# Fitting a minibinder to a Yersinia fimbrial subunit

Alpha-related fimbriae minor subunit 1 from Yersinia poses a double chemical problem: the strands lining its binding site offer backbone groups that need hydrogen-bond partners, alongside nonpolar side chains that need cover from water. The 63-residue minibinder studied here lays a strand between two target strands, with a helix alongside. All structures and binding effects below are computed predictions, not experimental results.

Target sequence: MKKTLLSIITMATLVGSMAAYAAPMEKEIPVSVTINGVMSLTDDKDVDISSLTLGYDAIDKKHTLVQPIKITSNTGNKVNVVVNEALVLAEKDDTSKVFSGVEVKLGDEVLTLNQVKDFELIASAFKADLSITAKQPDDAASGEVYSGTLKLSIEAGV

Starting binder: DEEDEEQIEGIKYTDIFIFAPLNDPGNSEEKRRERREFIRETTERMRRKNERFEERRRRWKQQ

Structure prediction before any mutation:
């Protein structure tokens, strides 16, 4: 089926589809064409982002990352971004050890838990830096790895 | 025409795994290898989760 698109399907008056697109049928079944809203989040080279690693500054004892990203949408001229779960960076073997002062920015906007942030699209895209900073705990030790999941919800705006 | 069926709104959910390894100039090569392997395995797990999440979202929006 349409696994090639991370798509949101816009349903106008065209409804109905057959599940057999993976089958080598000549065609014939009436084609349902749904105009879909399509959104993506990639790096600046159109590559999906699954993980990122913060750099460590031993002088300031601060972990930072700046990652260029691109959000596209074919509906509207805005996107809404929200973080619905706090980013927690916890030690691999002791999850009670966590970084403090975790801050996530997208462009100039700090992504605050459960606050929707609006961004303008230019030519159907928003290009900005995703920035993360955080400070290791006082009892952090050599060889430890802290990690967590940044969960973004992105939706087309008006 | 903001209604039930004709106003399909989409939400893209994206999970990005964030690593913050401490600077570790004294670590043995064995520990550095274990750290790289952990990061690699976790990254792949997140990639698969994101693929499944997007596939489910697509099917939901096609109904």
């Amino acid at each position: 089926m349409k696994k090639t698109l991370l798509s949101i399907i816009t349903m106008a008056t065209l409804v109905g589809s057959m599940a057999a697109y993976a089958a080598p049928m000549e065609k014939e079944i009436p084609v349902s064409v749904t105009i879909n809203g399509v959104m993506s989040l990639t790096d600046d080279k159109d590559v999906d982002i699954s993980s990122l690693t913060l750099g460590y500054d031993a002088i300031d004892k601060k972990h930072t990352l700046v990652q260029p990203i691109k959000i596209t949408s074919n509906t509207g001229n805005k996107v809404n971004v929200v973080v619905n779960e706090a980013l927690v960076l916890a030690e691999k073997d002791d999850t009670s050890k966590v970084f403090s002062g975790v801050e996530v920015k997208l462009g100039d906007e700090v992504l605050t838990l459960n606050q929707v942030k609006d961004f303008e699209l230019i030519a159907s895209a928003f290009k900005a830096d995703l920035s993360i900073t955080a400070k290791q705990p006082d009892d952090a030790a050599s060889g430890e790895v802290y990690s967590g999941t940044l969960k973004l919800s992105i939706e087309a705006g008006v | 025409d903001e209604e039930d069926e004709e106003q399909i709104e989409g939400i893209k959910y994206t999970d990005i795994f964030i690593f913050a390894p401490l600077n570790d100039p004294g670590n043995s090569e064995e520990k550095r290898r274990e750290r790289r392997e952990f990061i690699r395995e976790t990254t792949e797990r997140m990639r698969r989760k994101n693929e499944r999440f997007e596939e489910r979202r697509r099917r939901w929006k096609q109904q």

Each trial makes substitutions in the template, the best design so far, which is initially the starting binder.

## Trial 1: What does I16Y do in the binder's strand?

Prediction: Computed affinity falls. Binder Ile16 rests against target Ile49, Ser51 and Leu52 and pairs its backbone with Leu150. The variant cannot be placed reliably, so a poor fit for the larger, more polar ring is only an inference.

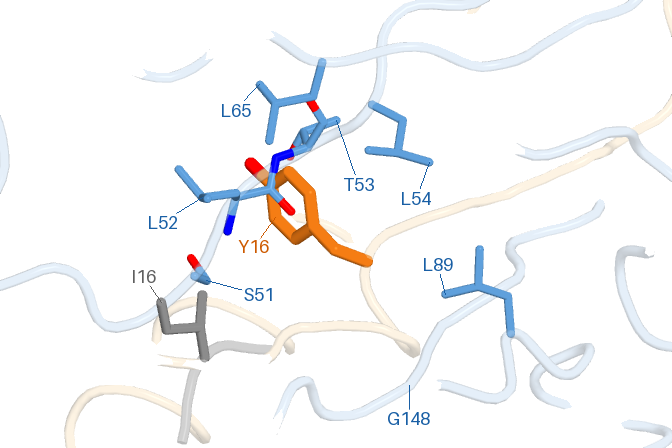
I16Y is overlaid on the template's pose, with the old side chain gray, the new one orange, and target residues, including Ser51 and Leu52, blue. These views use one predicted model apiece and draw its polar contacts as dashes; the description keeps to bonds found in a majority of the models.

## Trial 2: How does A20L fare further along the strand?

Prediction: Modelled affinity falls. Binder Ala20 lies against target Leu54, Phe99 and Tyr146. Leucine suits such nonpolar company but may need more room than is available; no dependable bound structure emerges.

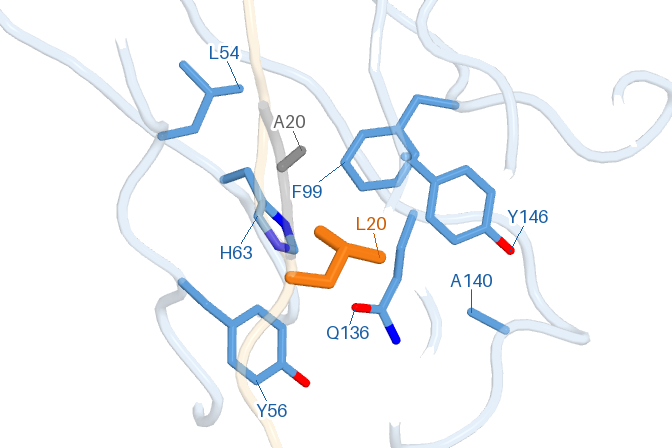
A20L is overlaid on the template's pose near target Leu54, Phe99 and Tyr146.

## Trial 3: What follows from I11F/D24N in the flanking loops?

Prediction: The pair lowers predicted affinity. Binder Ile11 touches target Ser153 and Glu155, while binder Asp24 hydrogen-bonds to target Ser142. The variant's placement is uncertain, and the added ring cannot be judged separately from the lost charge.

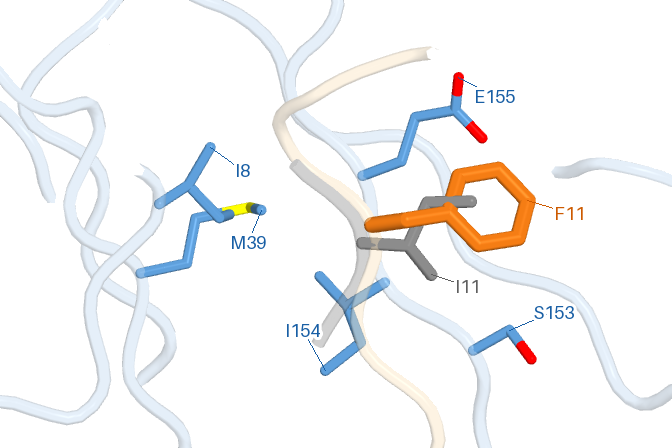
I11F is overlaid on the template's pose near target Ser153 and Glu155.

## Trial 4: What does the charge reversal K12E do?

Prediction: Expected affinity holds about level, and the template stays. Binder Glu12 keeps the strand's backbone hydrogen bond to target Ile154 and its contact with Met39, losing Ser40 as the binder shifts. Charge seems to matter little here.

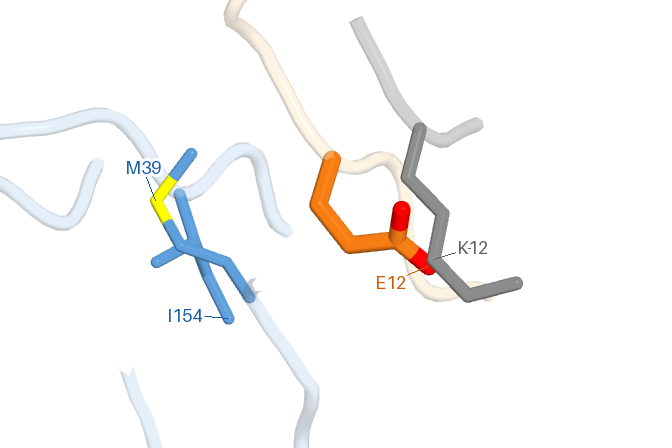
K12E appears near target Met39 and Ile154, with the old binder overlaid on the new pose.

## Trial 5: How does the strand respond to A20P/L22F?

Prediction: Computed affinity falls. Binder Ala20 and Leu22 form backbone hydrogen bonds with target Tyr146 and Glu144, respectively. Proline lacks an amide hydrogen and could interrupt this pairing, but the variant has no reliable pose, and phenylalanine may also contribute.

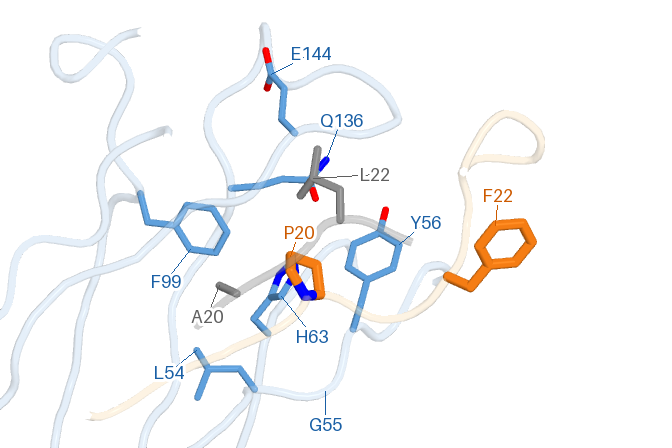
A20P/L22F is overlaid on the template's pose near target Phe99, Gln136 and Glu144.

## Trial 6: What happens with A20Y?

Prediction: Modelled affinity falls sharply. No convincing bound arrangement is found with tyrosine replacing the methyl group beside target Leu54, Phe99 and Tyr146. Together with A20L, this suggests a tight size limit.

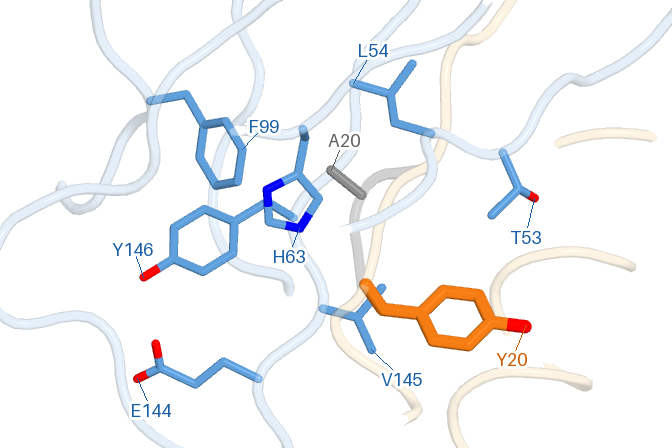
A20Y is overlaid on the template's pose near target Leu54, Phe99 and Tyr146.

## Trial 7: What does I18R do in mid-strand?

Prediction: There is a large fall in predicted affinity. Binder Ile18 sits among target Leu52, Leu54, Leu87, Leu89, Ile132 and Leu150. Burying a charge in that hydrophobic pocket is probably costly, though the variant yields no trustworthy structure.

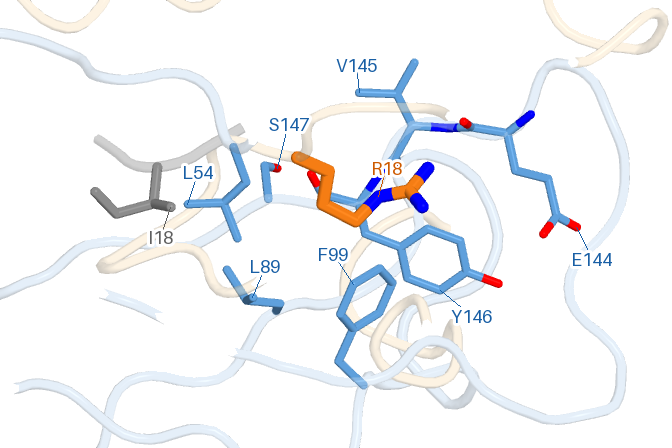
I18R is overlaid on the template's pose near target Leu54, Leu89 and Phe99.

## Trial 8: How does Y13E affect the strand?

Prediction: Computed affinity is essentially unchanged, and the template stays. Binder Tyr13 lies against target Ser153, whereas glutamate only grazes Leu152 and Ser153 in a shifted pose. The ring appears dispensable in this template.

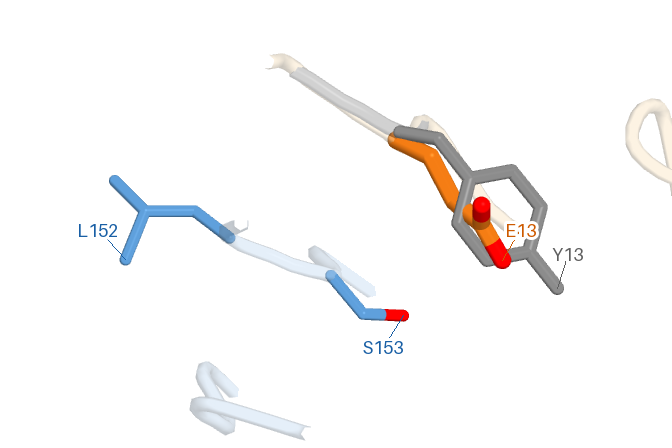
Y13E is shown beside target Leu152 and Ser153.

## Trial 9: What does R35I/M46V do in the helix?

Prediction: Modelled affinity rises sharply, and this variant becomes the template. Binder Ile35 touches target Val145, as arginine did, but offers that nonpolar residue an uncharged partner. Binder Val46 settles against target Ser50, which methionine only brushed.

The pose shifts, bringing binder Thr14, Pro21 and Lys31 against target Leu152, Val145 and Gly143, respectively, while binder Tyr13 loosens from target Ser153. Compact side chains may seat the helix better, but neither substitution can be credited alone.

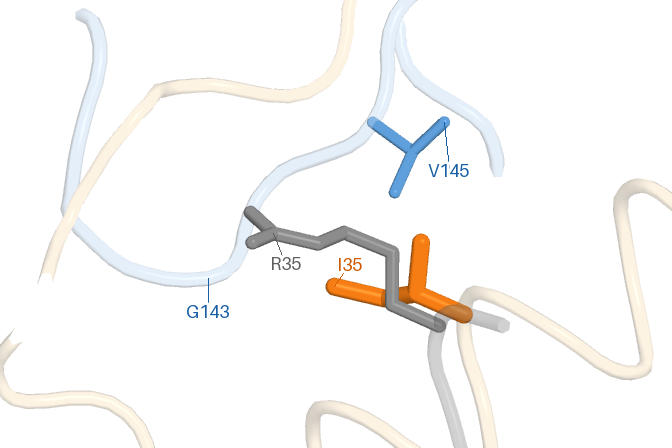
R35I is shown beside target Gly143 and Val145.

## Trial 10: How does I18M compare with the new template?

Prediction: Expected affinity falls steeply. Binder Met18 keeps the backbone bond to target Gly148 and most pocket contacts but loses Leu89, while contacts elsewhere rearrange. A flexible, unbranched chain may fill the pocket less well than isoleucine.

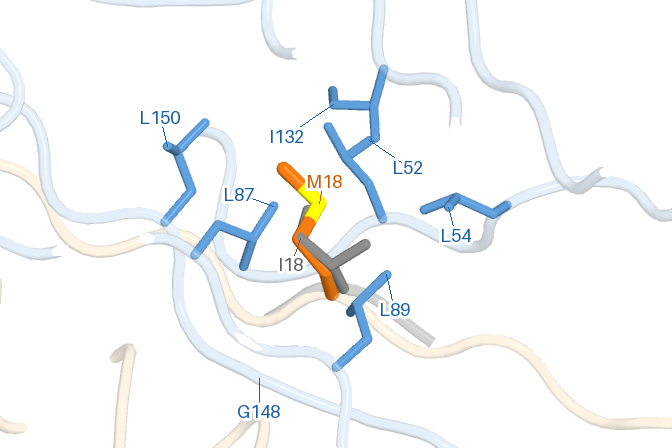
I18M is shown among target Leu52, Leu87, Leu89 and Leu150.

## Trial 11: What does T14Y do early in the strand?

Prediction: Computed affinity falls sharply. Binder Tyr14 keeps the backbone bond to target Leu152, trades packing there for Ser40, Leu41 and Ile154, and hydrogen-bonds to the Leu41 backbone. These added contacts do not explain the loss.

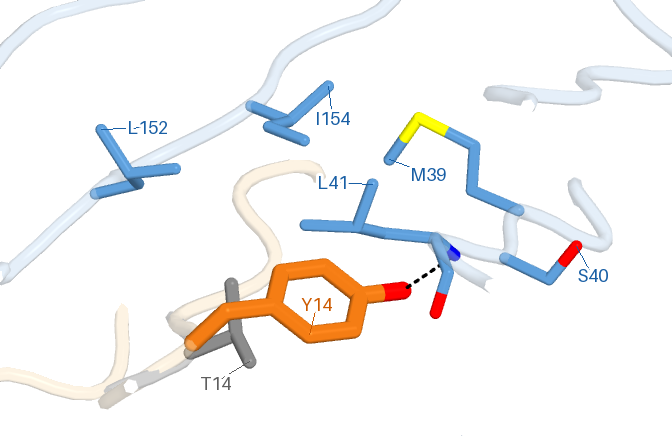
T14Y is shown beside target Ser40, Leu41, Leu152 and Ile154.

## Trial 12: What comes of T14L/V46L, in strand and helix?

Prediction: The pair brings a large fall in modelled affinity. In a shifted pose, binder Leu14 leans on target Leu41 instead of Leu152, and binder Leu46 scarcely reaches target Ser50. Both substitutions remove beta-branching, which may matter for fit, but their effects are not separated.

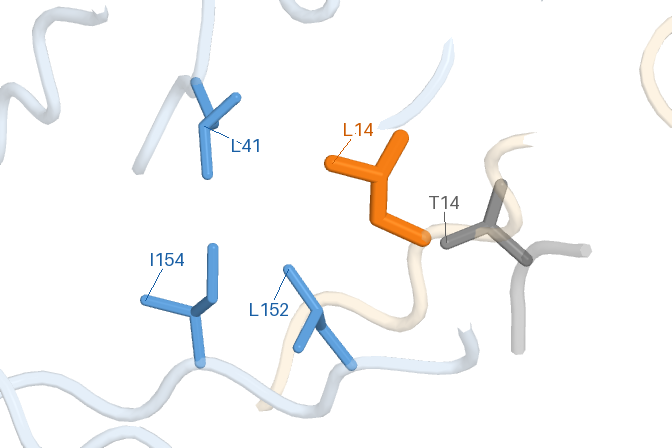
T14L is shown beside target Leu41, Leu152 and Ile154.

## Trial 13: How does the strand respond to I18Y/P21I?

Prediction: Expected affinity falls steeply. Tyrosine would bring bulk and a hydroxyl into the hydrophobic pocket, while isoleucine replaces the binder proline resting on target Thr53 and Val145. Either could be responsible, and the variant cannot be positioned with confidence.

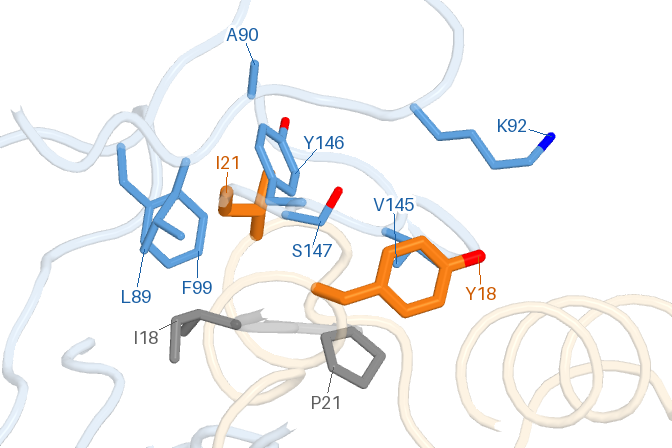
I18Y/P21I is overlaid on the template's pose near target Leu89, Phe99 and Val145.

## Trial 14: What is the effect of I18F/L22K?

Prediction: Computed affinity falls far below the template's. Binder Phe18 reaches target Leu65 but loses Leu89, and binder Lys22 gives up leucine's contacts with target Ala140 and Tyr146. A mismatched pocket shape and reduced nonpolar cover could both contribute.

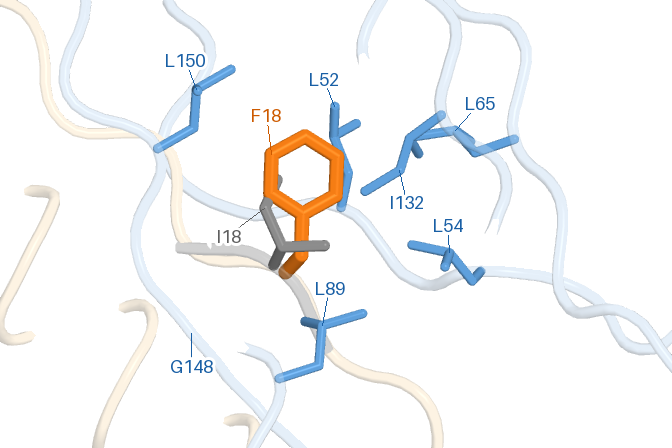
I18F is shown among target Leu52, Leu65, Leu89 and Ile132.

## Trial 15: What does I35Y do in the helix?

Prediction: Modelled affinity falls sharply. Binder Tyr35 still touches target Val145 and adds a hydrogen bond to the Gly143 backbone, but binder Pro21 loses its contact with that valine. Like arginine, tyrosine may be too long for close seating here.

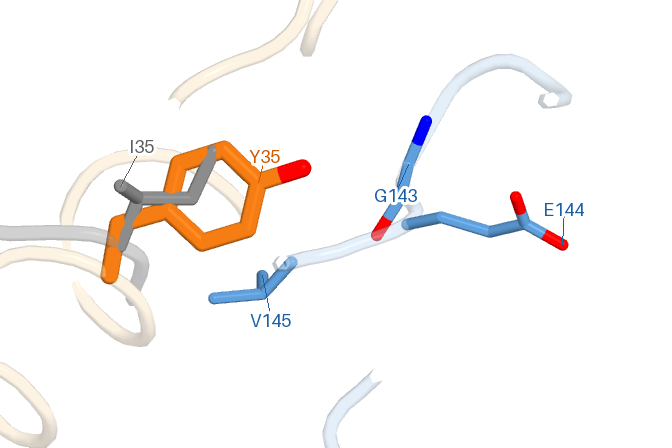
I35Y is shown beside target Gly143, Glu144 and Val145.

## Trial 16: How does Y13I/N50E fare, in strand and helix?

Prediction: A large fall in predicted affinity follows. Binder position 13 only skims the target before and after, and binder Glu50 loses asparagine's faint touch on target Ile49. As the pose shifts, binder Asp24 loses its hydrogen bond to target Ser142, while binder Asp15 gains a salt bridge to target Lys151. These mixed changes offer no clear cause.

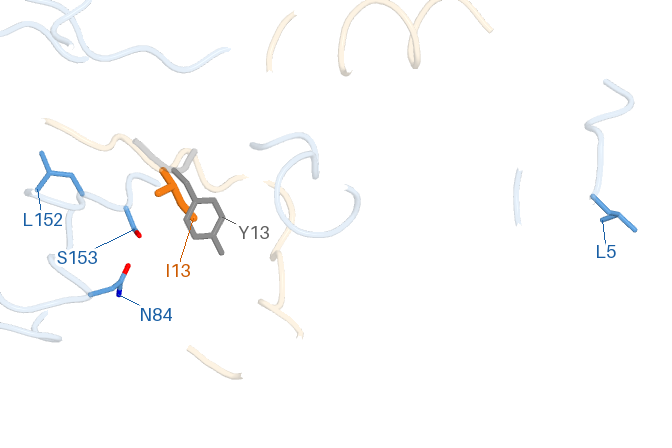
Y13I is shown near target Asn84, Leu152 and Ser153.

## Trial 17: What does F17A do in mid-strand?

Prediction: Computed affinity rises, and the substitution is kept. Binder Ala17 retains the backbone bonds to target Ser50 and Leu52 and the contact with Ser51, shedding those with Ser147, Gly148 and Thr149. Binder Phe38 now reaches target Ser147 and binder Ile35 reaches target Gly143, although binder Val46 loses its packing against target Ser50. Removing the ring may let part of the helix move closer.

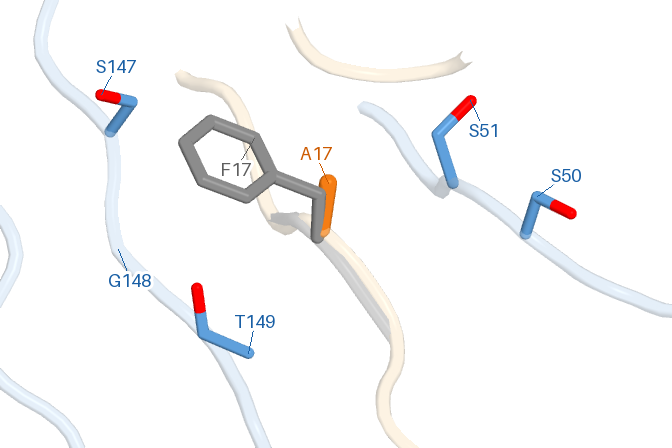
F17A is shown beside target Ser50, Ser51, Ser147 and Thr149.

## What this target wants from a binder

The best design overall carries F17A/R35I/M46V, with a confidently modelled interface and predicted affinity far above that of the start.

Final binder: DEEDEEQIEGIKYTDIAIFAPLNDPGNSEEKRREIREFIRETTERVRRKNERFEERRRRWKQQ

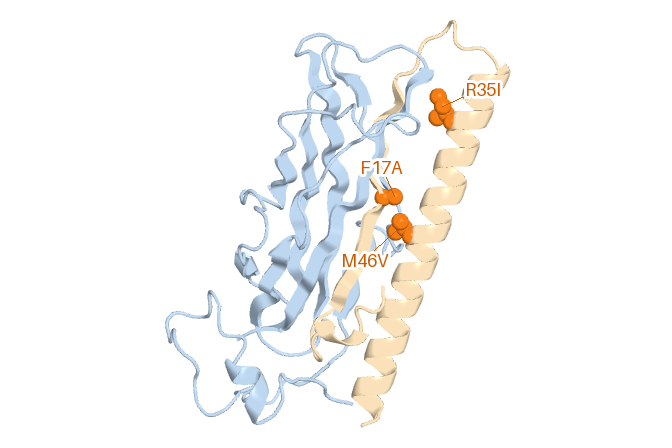
The final complex shows the target in pale blue and the binder in pale orange, with the side chains changed by F17A/R35I/M46V as orange spheres.

The predictions favor a binder strand, from Lys12 to Leu22, whose backbone pairs with target strands on both sides. Along it, they prefer branched, nonpolar Ile18 in the leucine-rich pocket, small Ala20 against target Phe99, isoleucine at 16, threonine at 14 and alanine at 17. Binder Leu22 covers target Ala140 and Tyr146, though it is never varied alone. Binder positions 12 and 13 each tolerate glutamate in the starting design.

On the helix, the predictions favor the compact, nonpolar combination of Ile35 and Val46, with Ile35 against target Val145. They disfavor charge or altered shape at binder position 18, bulk at 20, and tyrosine at 14, 16 or 35. An extra contact or hydrogen bond does not by itself raise predicted affinity; fit appears to matter more.